Designing a nanobody against a winged helix-turn-helix domain

An arginine stands out on one helix of this target, a long charged side chain among small nonpolar neighbours. The target is a winged helix-turn-helix domain-containing protein from Betaproteobacteria, possibly just one domain of it, and the binder is a nanobody. All structures and binding effects here are computed, not measured, and may be mistaken.

The target sequence: MNRDAQLAAIMKAIPGNESVAQRARLVTALQKLGPITTLEARRHLDVLMPAARIHELRHGQGMNILTHRLLRETEAGNLHSVGVYALHPGKWRGA

The starting nanobody, numbered sequentially rather than by an antibody scheme: DVQLVESGGGLVQPGGSLRLSCAASESISSSFLLAWYRQGPGEQRELVAVIFKNGITDYADSVKGRFTISRDNAKNMVYLLMSNLRPEDTAVYYCNRGGGEPWGQGTQVTVSS

In silico complex, binder last:
């Protein structure tokens, strides 16, 4: 099963627009698939504002989710920074 | 393959408490997510509480601070402790491993004065 199919399965398994459902989809994806891009969160997990949900997971649930920046080439040939969320051991402490 | 059977529902006055139980037919220790859902009359089934494999919990805003989800992997049990119950909490409650089907029969919670 390819990555897009795995993301779609999570969306189908945990439907809903409430923030608790969006957070549950994000956590499930981070645990099963590893790092998740902001684009994947919006496109495949129906999380319109991934940064807000990640903020809640960090500060409300203490999840140690780090944000990384990767360069991706666009169709126009330009490099753009893409956010990537990754779940790490331990609790969120901020800086 | 894993059957989840809900119990512990009943009639309770507003402000009261109930503890729901969910018995699994197989080990739940490997489950990435265990959850409680509820469905009120004429409503869609909604997620109310989750517990992840790492022990972290999360809640719908409507129940946060009043409901507590927990799990006992040794007994293959998931629990929902409901406190300060309101008439709006009236629903059939279901537990699930985050795949949807199959759903159990659920357990009815009725909060009425």
């Amino acid at each position: 099963m390819n990555r897009d199919a795995q993301l779609a399965a999570i969306m189908k398994a945990i439907p809903g627009n409430e923030s608790v459902a969006q957070r549950a989809r994000l956590v499930t994806a981070l645990q099963k698939l590893g790092p998740i891009t902001t684009l994947e969160a919006r496109r495949h997990l129906d999380v319109l504002m991934p940064a807000a949900r990640i903020h809640e997971l960090r500060h409300g649930q203490g999840m140690n989710i780090l944000t990384h920046r990767l360069l991706r080439e666009t169709e126009a040939g330009n490099l753009h920074s893409v956010g990537v969320y990754a779940l790490h051991p331990g609790k969120w402490r901020g800086a | 393959d894993v059957q989840l059977v809900e119990s512990g529902g009943g009639l309770v006055q507003p402000g009261g408490s109930l503890r729901l139980s969910c018995a699994a037919s197989e080990s739940i220790s490997s489950s990435f997510l265990l959850a409680w859902y509820r469905q009120g009359p004429g409503e869609q089934r909604e997620l109310v509480a989750v517990i992840f494999k790492n022990g972290i919990t999360d809640y719908a805003d409507s129940v946060k601070g009043r409901f507590t989800i927990s799990r006992d992997n040794a007994k293959n049990m998931v629990y929902l402790l409901m406190s300060n119950l309101r008439p709006e909490d009236t629903a059939v409650y279901y537990c699930n491993r985050g795949g949807g089907e199959p759903w159990g029969q659920g357990t009815q919670v009725t909060v009425s004065s």

That arginine is the target's Arg23, and at the start it forms a salt bridge with the binder's Asp58, which also rests on Val20. Beside it in CDR2, Phe52 covers the target's Ala24 and Val27, and Ile56 lies against Gln61 and Met63. Phe32 in CDR1 meets the target's Gln31 and Lys32, while framework Leu47 sits on Val20 and Ala21. Mutations are always in the binder, and each variant is compared with the reference, the best design up to that point.

Carrying Leu33Lys/Phe52Leu/Asp58Tyr, the binder is predicted to attach far less firmly. No reliable pose emerges, so there are no new contacts to read. The variant puts a charge where Leu33 grazed the target's Ile14, Ala24 and Thr28, removes the ring over Val27 and gives up the salt bridge; any of these could be responsible.

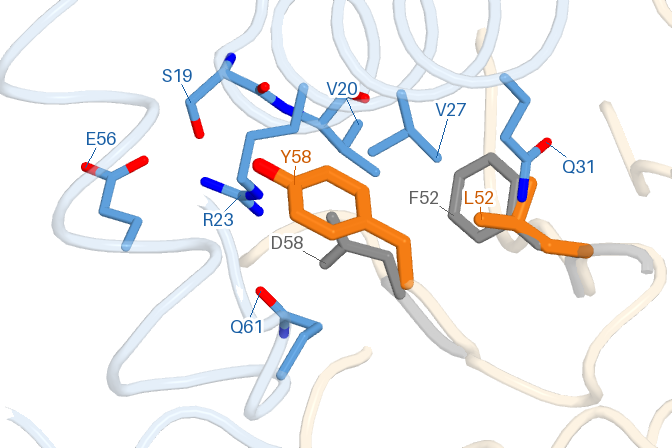
Asp58Tyr and Phe52Leu, laid onto the earlier pose near the target's Val20, Arg23 and Val27, with old side chains gray, new ones orange and target residues blue. These views use one predicted model apiece and draw its polar contacts as dashes; some don't hold up in repeat predictions, and the text doesn't count them.

Phe52Val/Asp58Glu/Gly99Pro is a large predicted loss for binding, again without a trustworthy pose. Glutamate retains the charge at 58, but valine offers much less surface than phenylalanine, and proline restricts CDR3 where it brushed the target's Ala13. The effects cannot be separated.

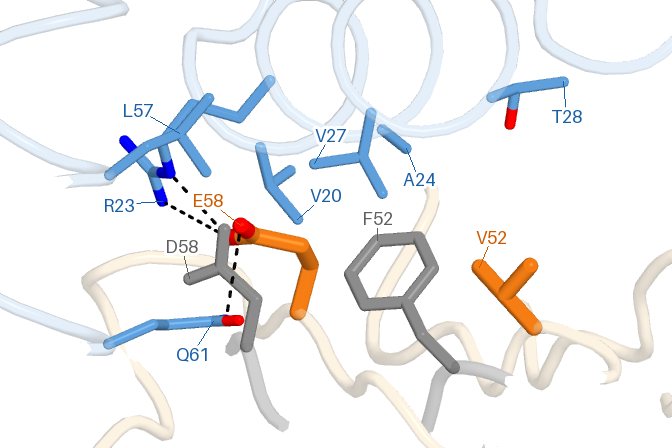
Asp58Glu and Phe52Val beside the target's Val20, Arg23, Ala24 and Val27.

Swapping in Asp58Leu is expected to make a far stronger binder. In place of the salt bridge and the Val20 contact, leucine nestles against the target's Arg23, Ala24 and Gln61. Elsewhere Phe32 gains the target's Thr28, Asn54 hydrogen-bonds to Gln31, and the backbone of Tyr59 hydrogen-bonds to Arg23. Arginine and glutamine have nonpolar stems, and I suspect this spot suits a hydrocarbon better than a carboxylate that must shed its water. This becomes the reference.

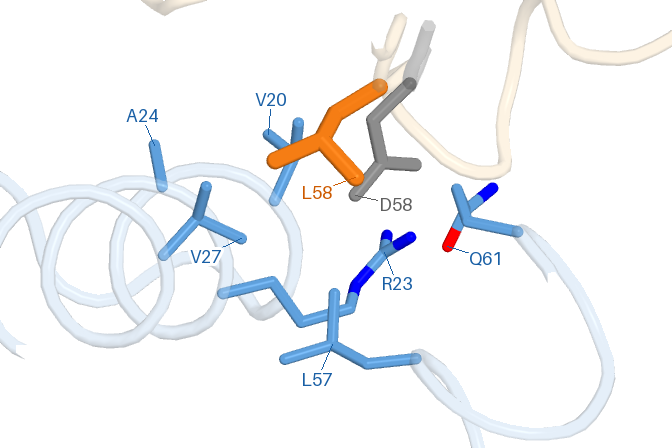
Asp58Leu among the target's Val20, Arg23, Ala24 and Gln61.

With Leu33Gln/Asn54Leu, the modelled attachment is much less firm. Gln33 still lies on the target's Ile14, as the leucine did, but brings a polar group to a nonpolar partner. Leu54 cannot make asparagine's hydrogen bond and only skims Gln31. Either mismatch could account for the drop.

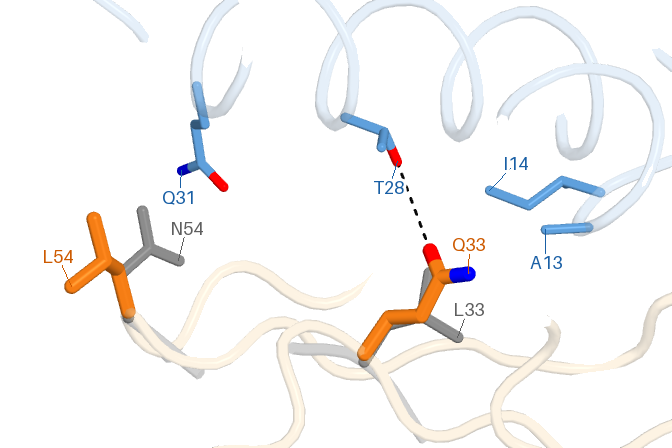
Leu33Gln and Asn54Leu with the target's Ala13, Ile14, Thr28 and Gln31.

Thr57Ile/Gly99Ala is a predicted gain for binding. The contacts do not explain it: position 57 only brushes the target's Gln61 before and after, and Ala99 loses the backbone hydrogen bond that Gly99 made to Ala13. Both mutations pass into the new reference.

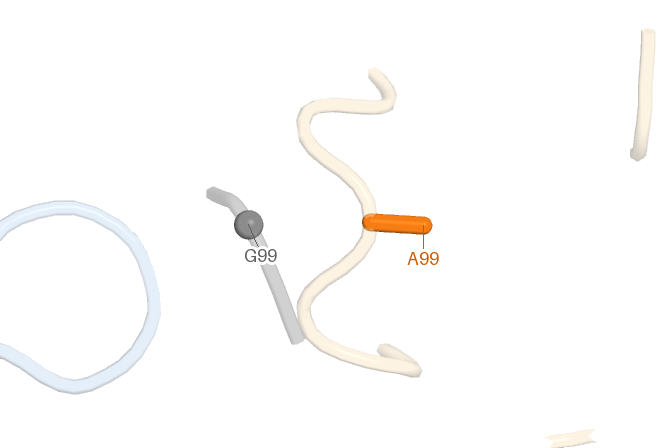
Gly99Ala, with the old binder laid onto the new pose and no target residue near enough to draw.

Introducing Leu33Ser/Ile56Gly/Tyr59Trp should, by the prediction, leave a far weaker binder. The pose changes. Ser33 leaves the target's Ile14 to hydrogen-bond with the backbone of the target's own Leu33, and Trp59 trades Arg23 for a backbone bond to Leu71. Gly56 has no side chain to lay on Gln61 and Met63. Stripping away nonpolar surface plausibly unseats the original arrangement.

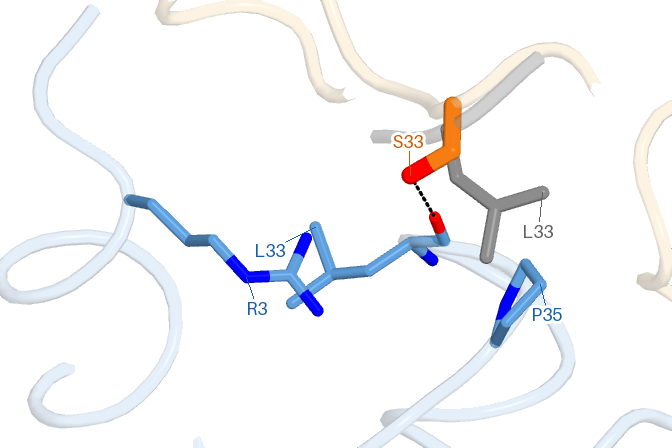
Leu33Ser near the target's Arg3, Leu33 and Pro35, with the old binder laid onto the new pose.

Carrying Leu58Ile, the binder is computed to hold less firmly. Isoleucine keeps the target's Arg23 and Gln61 but loses Ala24, and a new hydrogen bond from the Ile57 backbone to Gln61 does not compensate. The side chains are isomers, so shape is the likely issue: isoleucine branches nearer the backbone and fills the space differently.

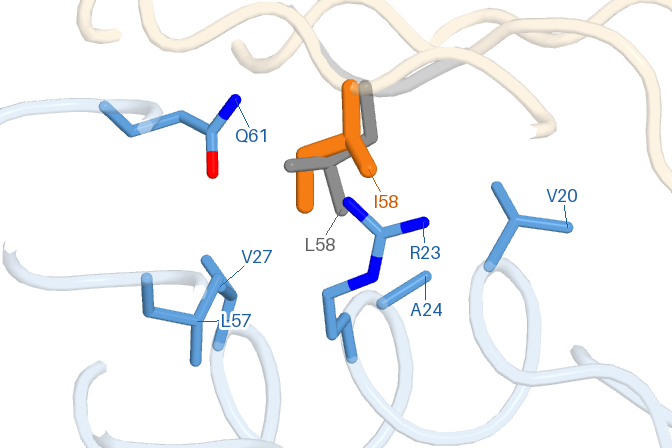
Leu58Ile beside the target's Arg23, Ala24 and Gln61.

Asn54Ser/Gly98Ala/Gly100Asp comes out as a gain in predicted binding. Serine preserves the hydrogen bond to the target's Gln31, while CDR3 settles onto the target. Ala98 now presses on Ala13, which glycine had only grazed, and Asp100, at a previously idle position, lies against Lys12. Ala99 recovers the backbone bond to Ala13 and also meets Pro15. Replacing glycines may steady the loop, though no single mutation can be credited. All three are carried forward in the reference.

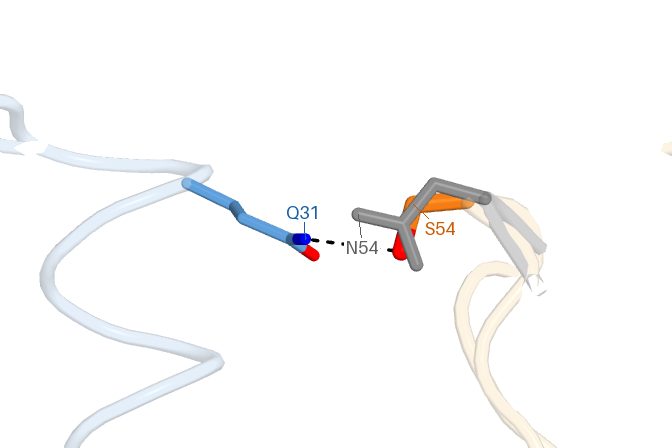
Asn54Ser next to the target's Gln31.

Swapping in Tyr59Lys leaves an about equally good binder in the model. Position 59 hydrogen-bonds to the target's Arg23 through its backbone, which lysine does just as tyrosine did. The reference keeps tyrosine.

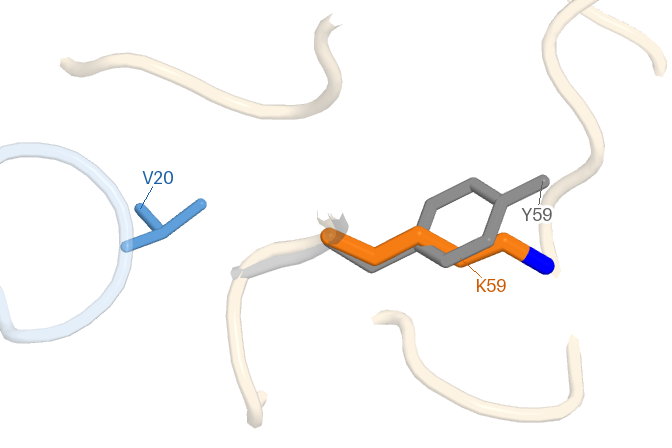
Tyr59Lys with the target's Val20.

With Phe32Tyr, the binder is expected to attach with much the same firmness. The ring stays on the target's Thr28, Gln31 and Lys32, and the tyrosine adds a hydrogen bond to Gln31. Such a bond may do little more than replace one to water. Phe32 stays.

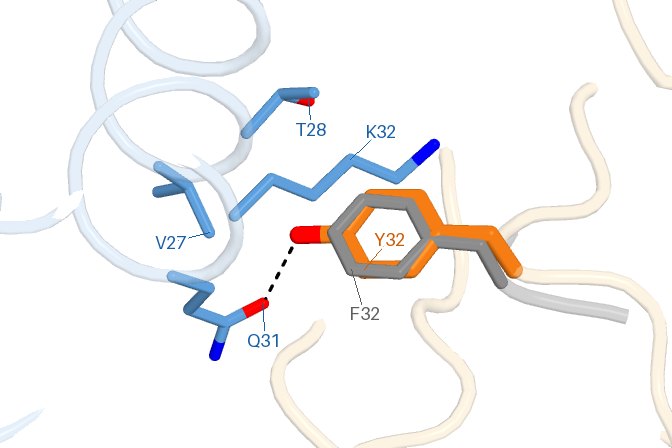
Phe32Tyr against the target's Thr28, Gln31 and Lys32.

Val50Pro is predicted to be roughly binding-neutral. Valine just reached the target's Ala24; proline lightly brushes both Val20 and Ala24, and Ile56 picks up Val27. Position 50 seems to contribute little either way, and the mutation is not kept.

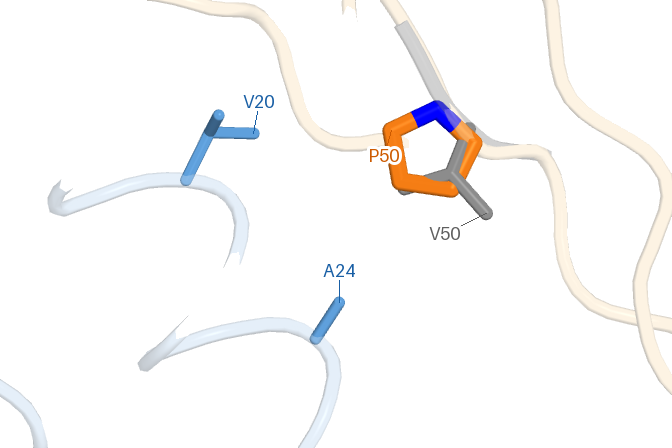
Val50Pro near the target's Val20 and Ala24.

Swapping in Asp100Asn gives a binder of about the same computed strength, so the reference stands. Asparagine rests on the target's Lys12 as aspartate did. It is tempting to read an acid beside a lysine as a charge pair, but this near-identical neutral side chain suggests the charge is dispensable.

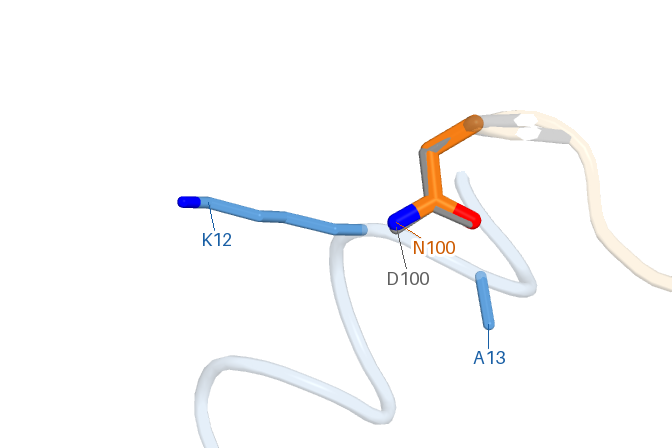
Asp100Asn beside the target's Lys12 and Ala13.

Carrying Phe52Leu/Asp100Ser, the binder is predicted to grip far less firmly. Leu52 keeps the target's Val27 but loses Ala24, Ser100 no longer holds Lys12, and Phe32 slips off Gln31. I suspect the missing ring, whose broad face spanned neighbouring turns of the helix, but the shorter side chain at 100 may share the blame.

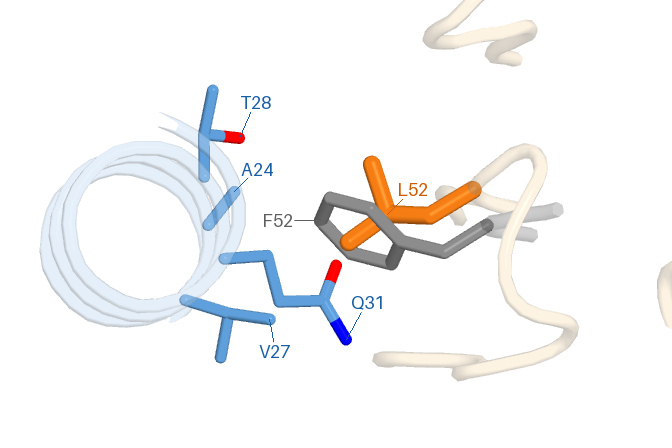
Phe52Leu with the target's Ala24, Val27, Thr28 and Gln31.

Leu33Phe/Ile56Trp/Asp100Glu is a loss for modelled binding. Phe33 stays on the target's Ile14, and Trp56 adds Gly62 to the existing contacts with Gln61 and Met63, but Glu100 makes no lasting contact with Lys12. The extra bulk brings no net benefit, whether because the rings fit poorly or because CDR3 loses some of its hold.

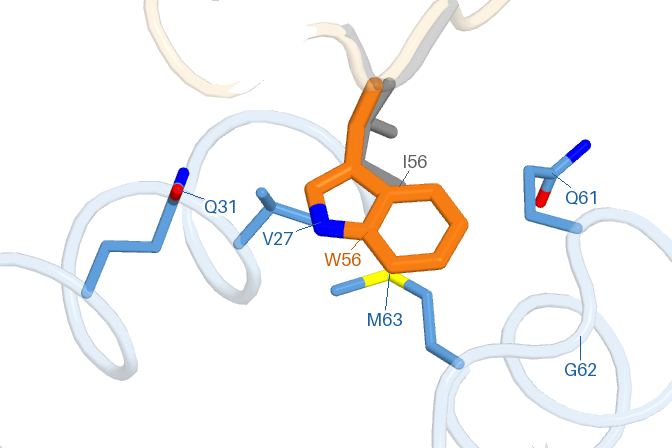
Ile56Trp beside the target's Gln61, Gly62 and Met63.

Swapping in Tyr59Phe is expected to leave binding about as strong as before. The backbone hydrogen bond to the target's Arg23 persists without the hydroxyl, which agrees with the lysine result. The reference is unchanged.

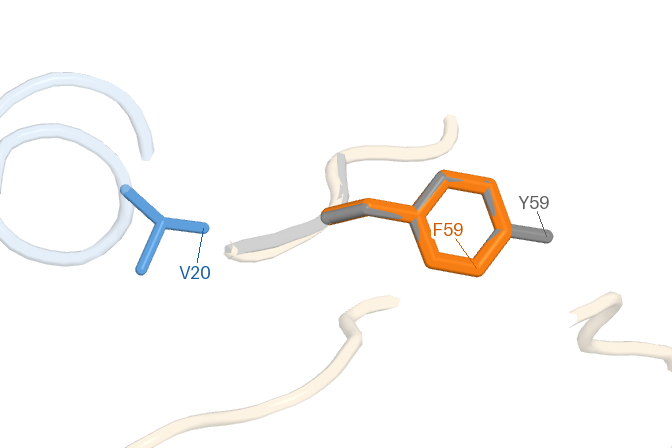
Tyr59Phe with the target's Val20.

With Phe52Tyr/Asp100Ser, predicted attachment is far weaker, and no dependable pose is found. A hydroxyl may be unwelcome where Phe52 covered the target's nonpolar Ala24 and Val27. However, Ser100 also accompanied Leu52, so its part in both losses remains open.

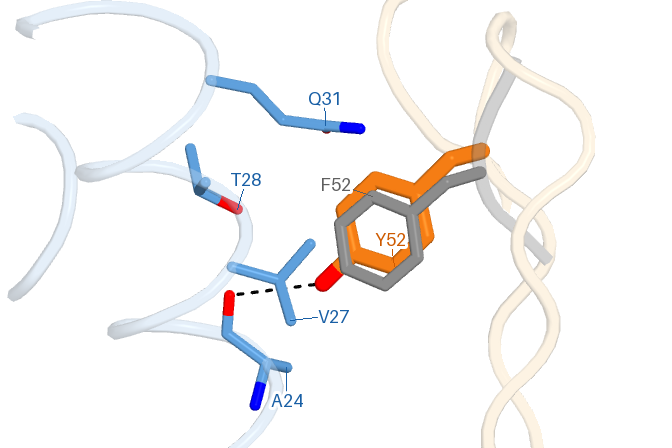
Phe52Tyr near the target's Ala24, Val27, Thr28 and Gln31.

Leu58Thr is a computed loss for binding. Threonine hydrogen-bonds to the target's Arg23 but gives up leucine's packing on Arg23, Ala24 and Gln61. Ile56 gains Val27 and the Ile57 backbone bonds to Gln61, yet these do not make up the difference. As with aspartate, a polar bond to the arginine appears to be worth less than a well-fitted nonpolar side chain.

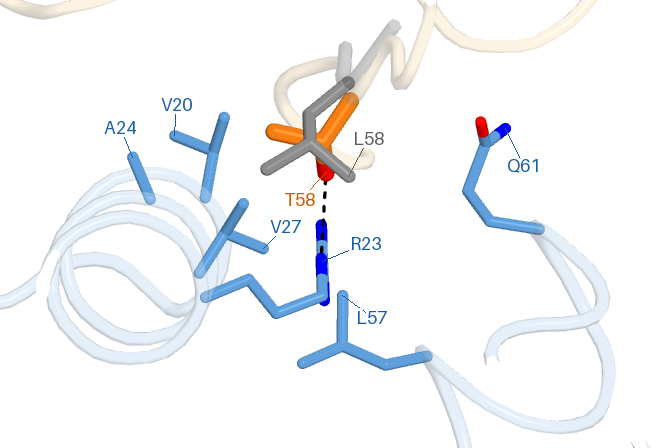
Leu58Thr among the target's Arg23, Ala24 and Gln61.

The best design overall therefore carries Asn54Ser/Thr57Ile/Asp58Leu/Gly98Ala/Gly99Ala/Gly100Asp. It is predicted to bind far better than the starting nanobody, with a confidently modelled interface. The target's Arg23 still has a salt bridge here, supplied by framework Asp61. Framework Ala60 joins Leu47 on the target's Val20, while the binder's Glu46 lies near the target's Glu18, a like-charge pairing that no variant tests.

The final sequence: DVQLVESGGGLVQPGGSLRLSCAASESISSSFLLAWYRQGPGEQRELVAVIFKSGIILYADSVKGRFTISRDNAKNMVYLLMSNLRPEDTAVYYCNRAADEPWGQGTQVTVSS

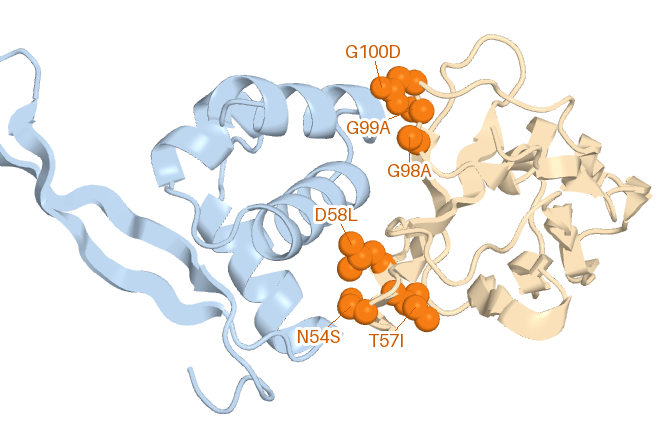
The final complex, with the target pale blue, the binder pale orange and side chains that differ from the start as orange spheres.

What the predictions favor on this target is well-fitted nonpolar cover along the helix from Val20 to Lys32. The clearest preference is leucine at binder position 58, against the target's Arg23, Ala24 and Gln61; aspartate, threonine and even isoleucine do less well. Around it they favor keeping Phe52 over Ala24 and Val27, Ile56 on Gln61 and Met63, and Leu33 on Ile14, although those positions were only ever changed alongside others.

At the edges, the models favor phenylalanine or tyrosine at 32 and a small hydrogen-bonding side chain at 54, both facing the target's Gln31. In CDR3 they favor alanines at 98 and 99 against the target's Ala13 and Pro15, with aspartate or asparagine at 100 on Lys12. Position 59 works through its backbone and accepts quite different side chains. The things to avoid are shrinking the nonpolar contacts or making them polar, and assuming that extra bulk or another hydrogen bond will improve predicted binding.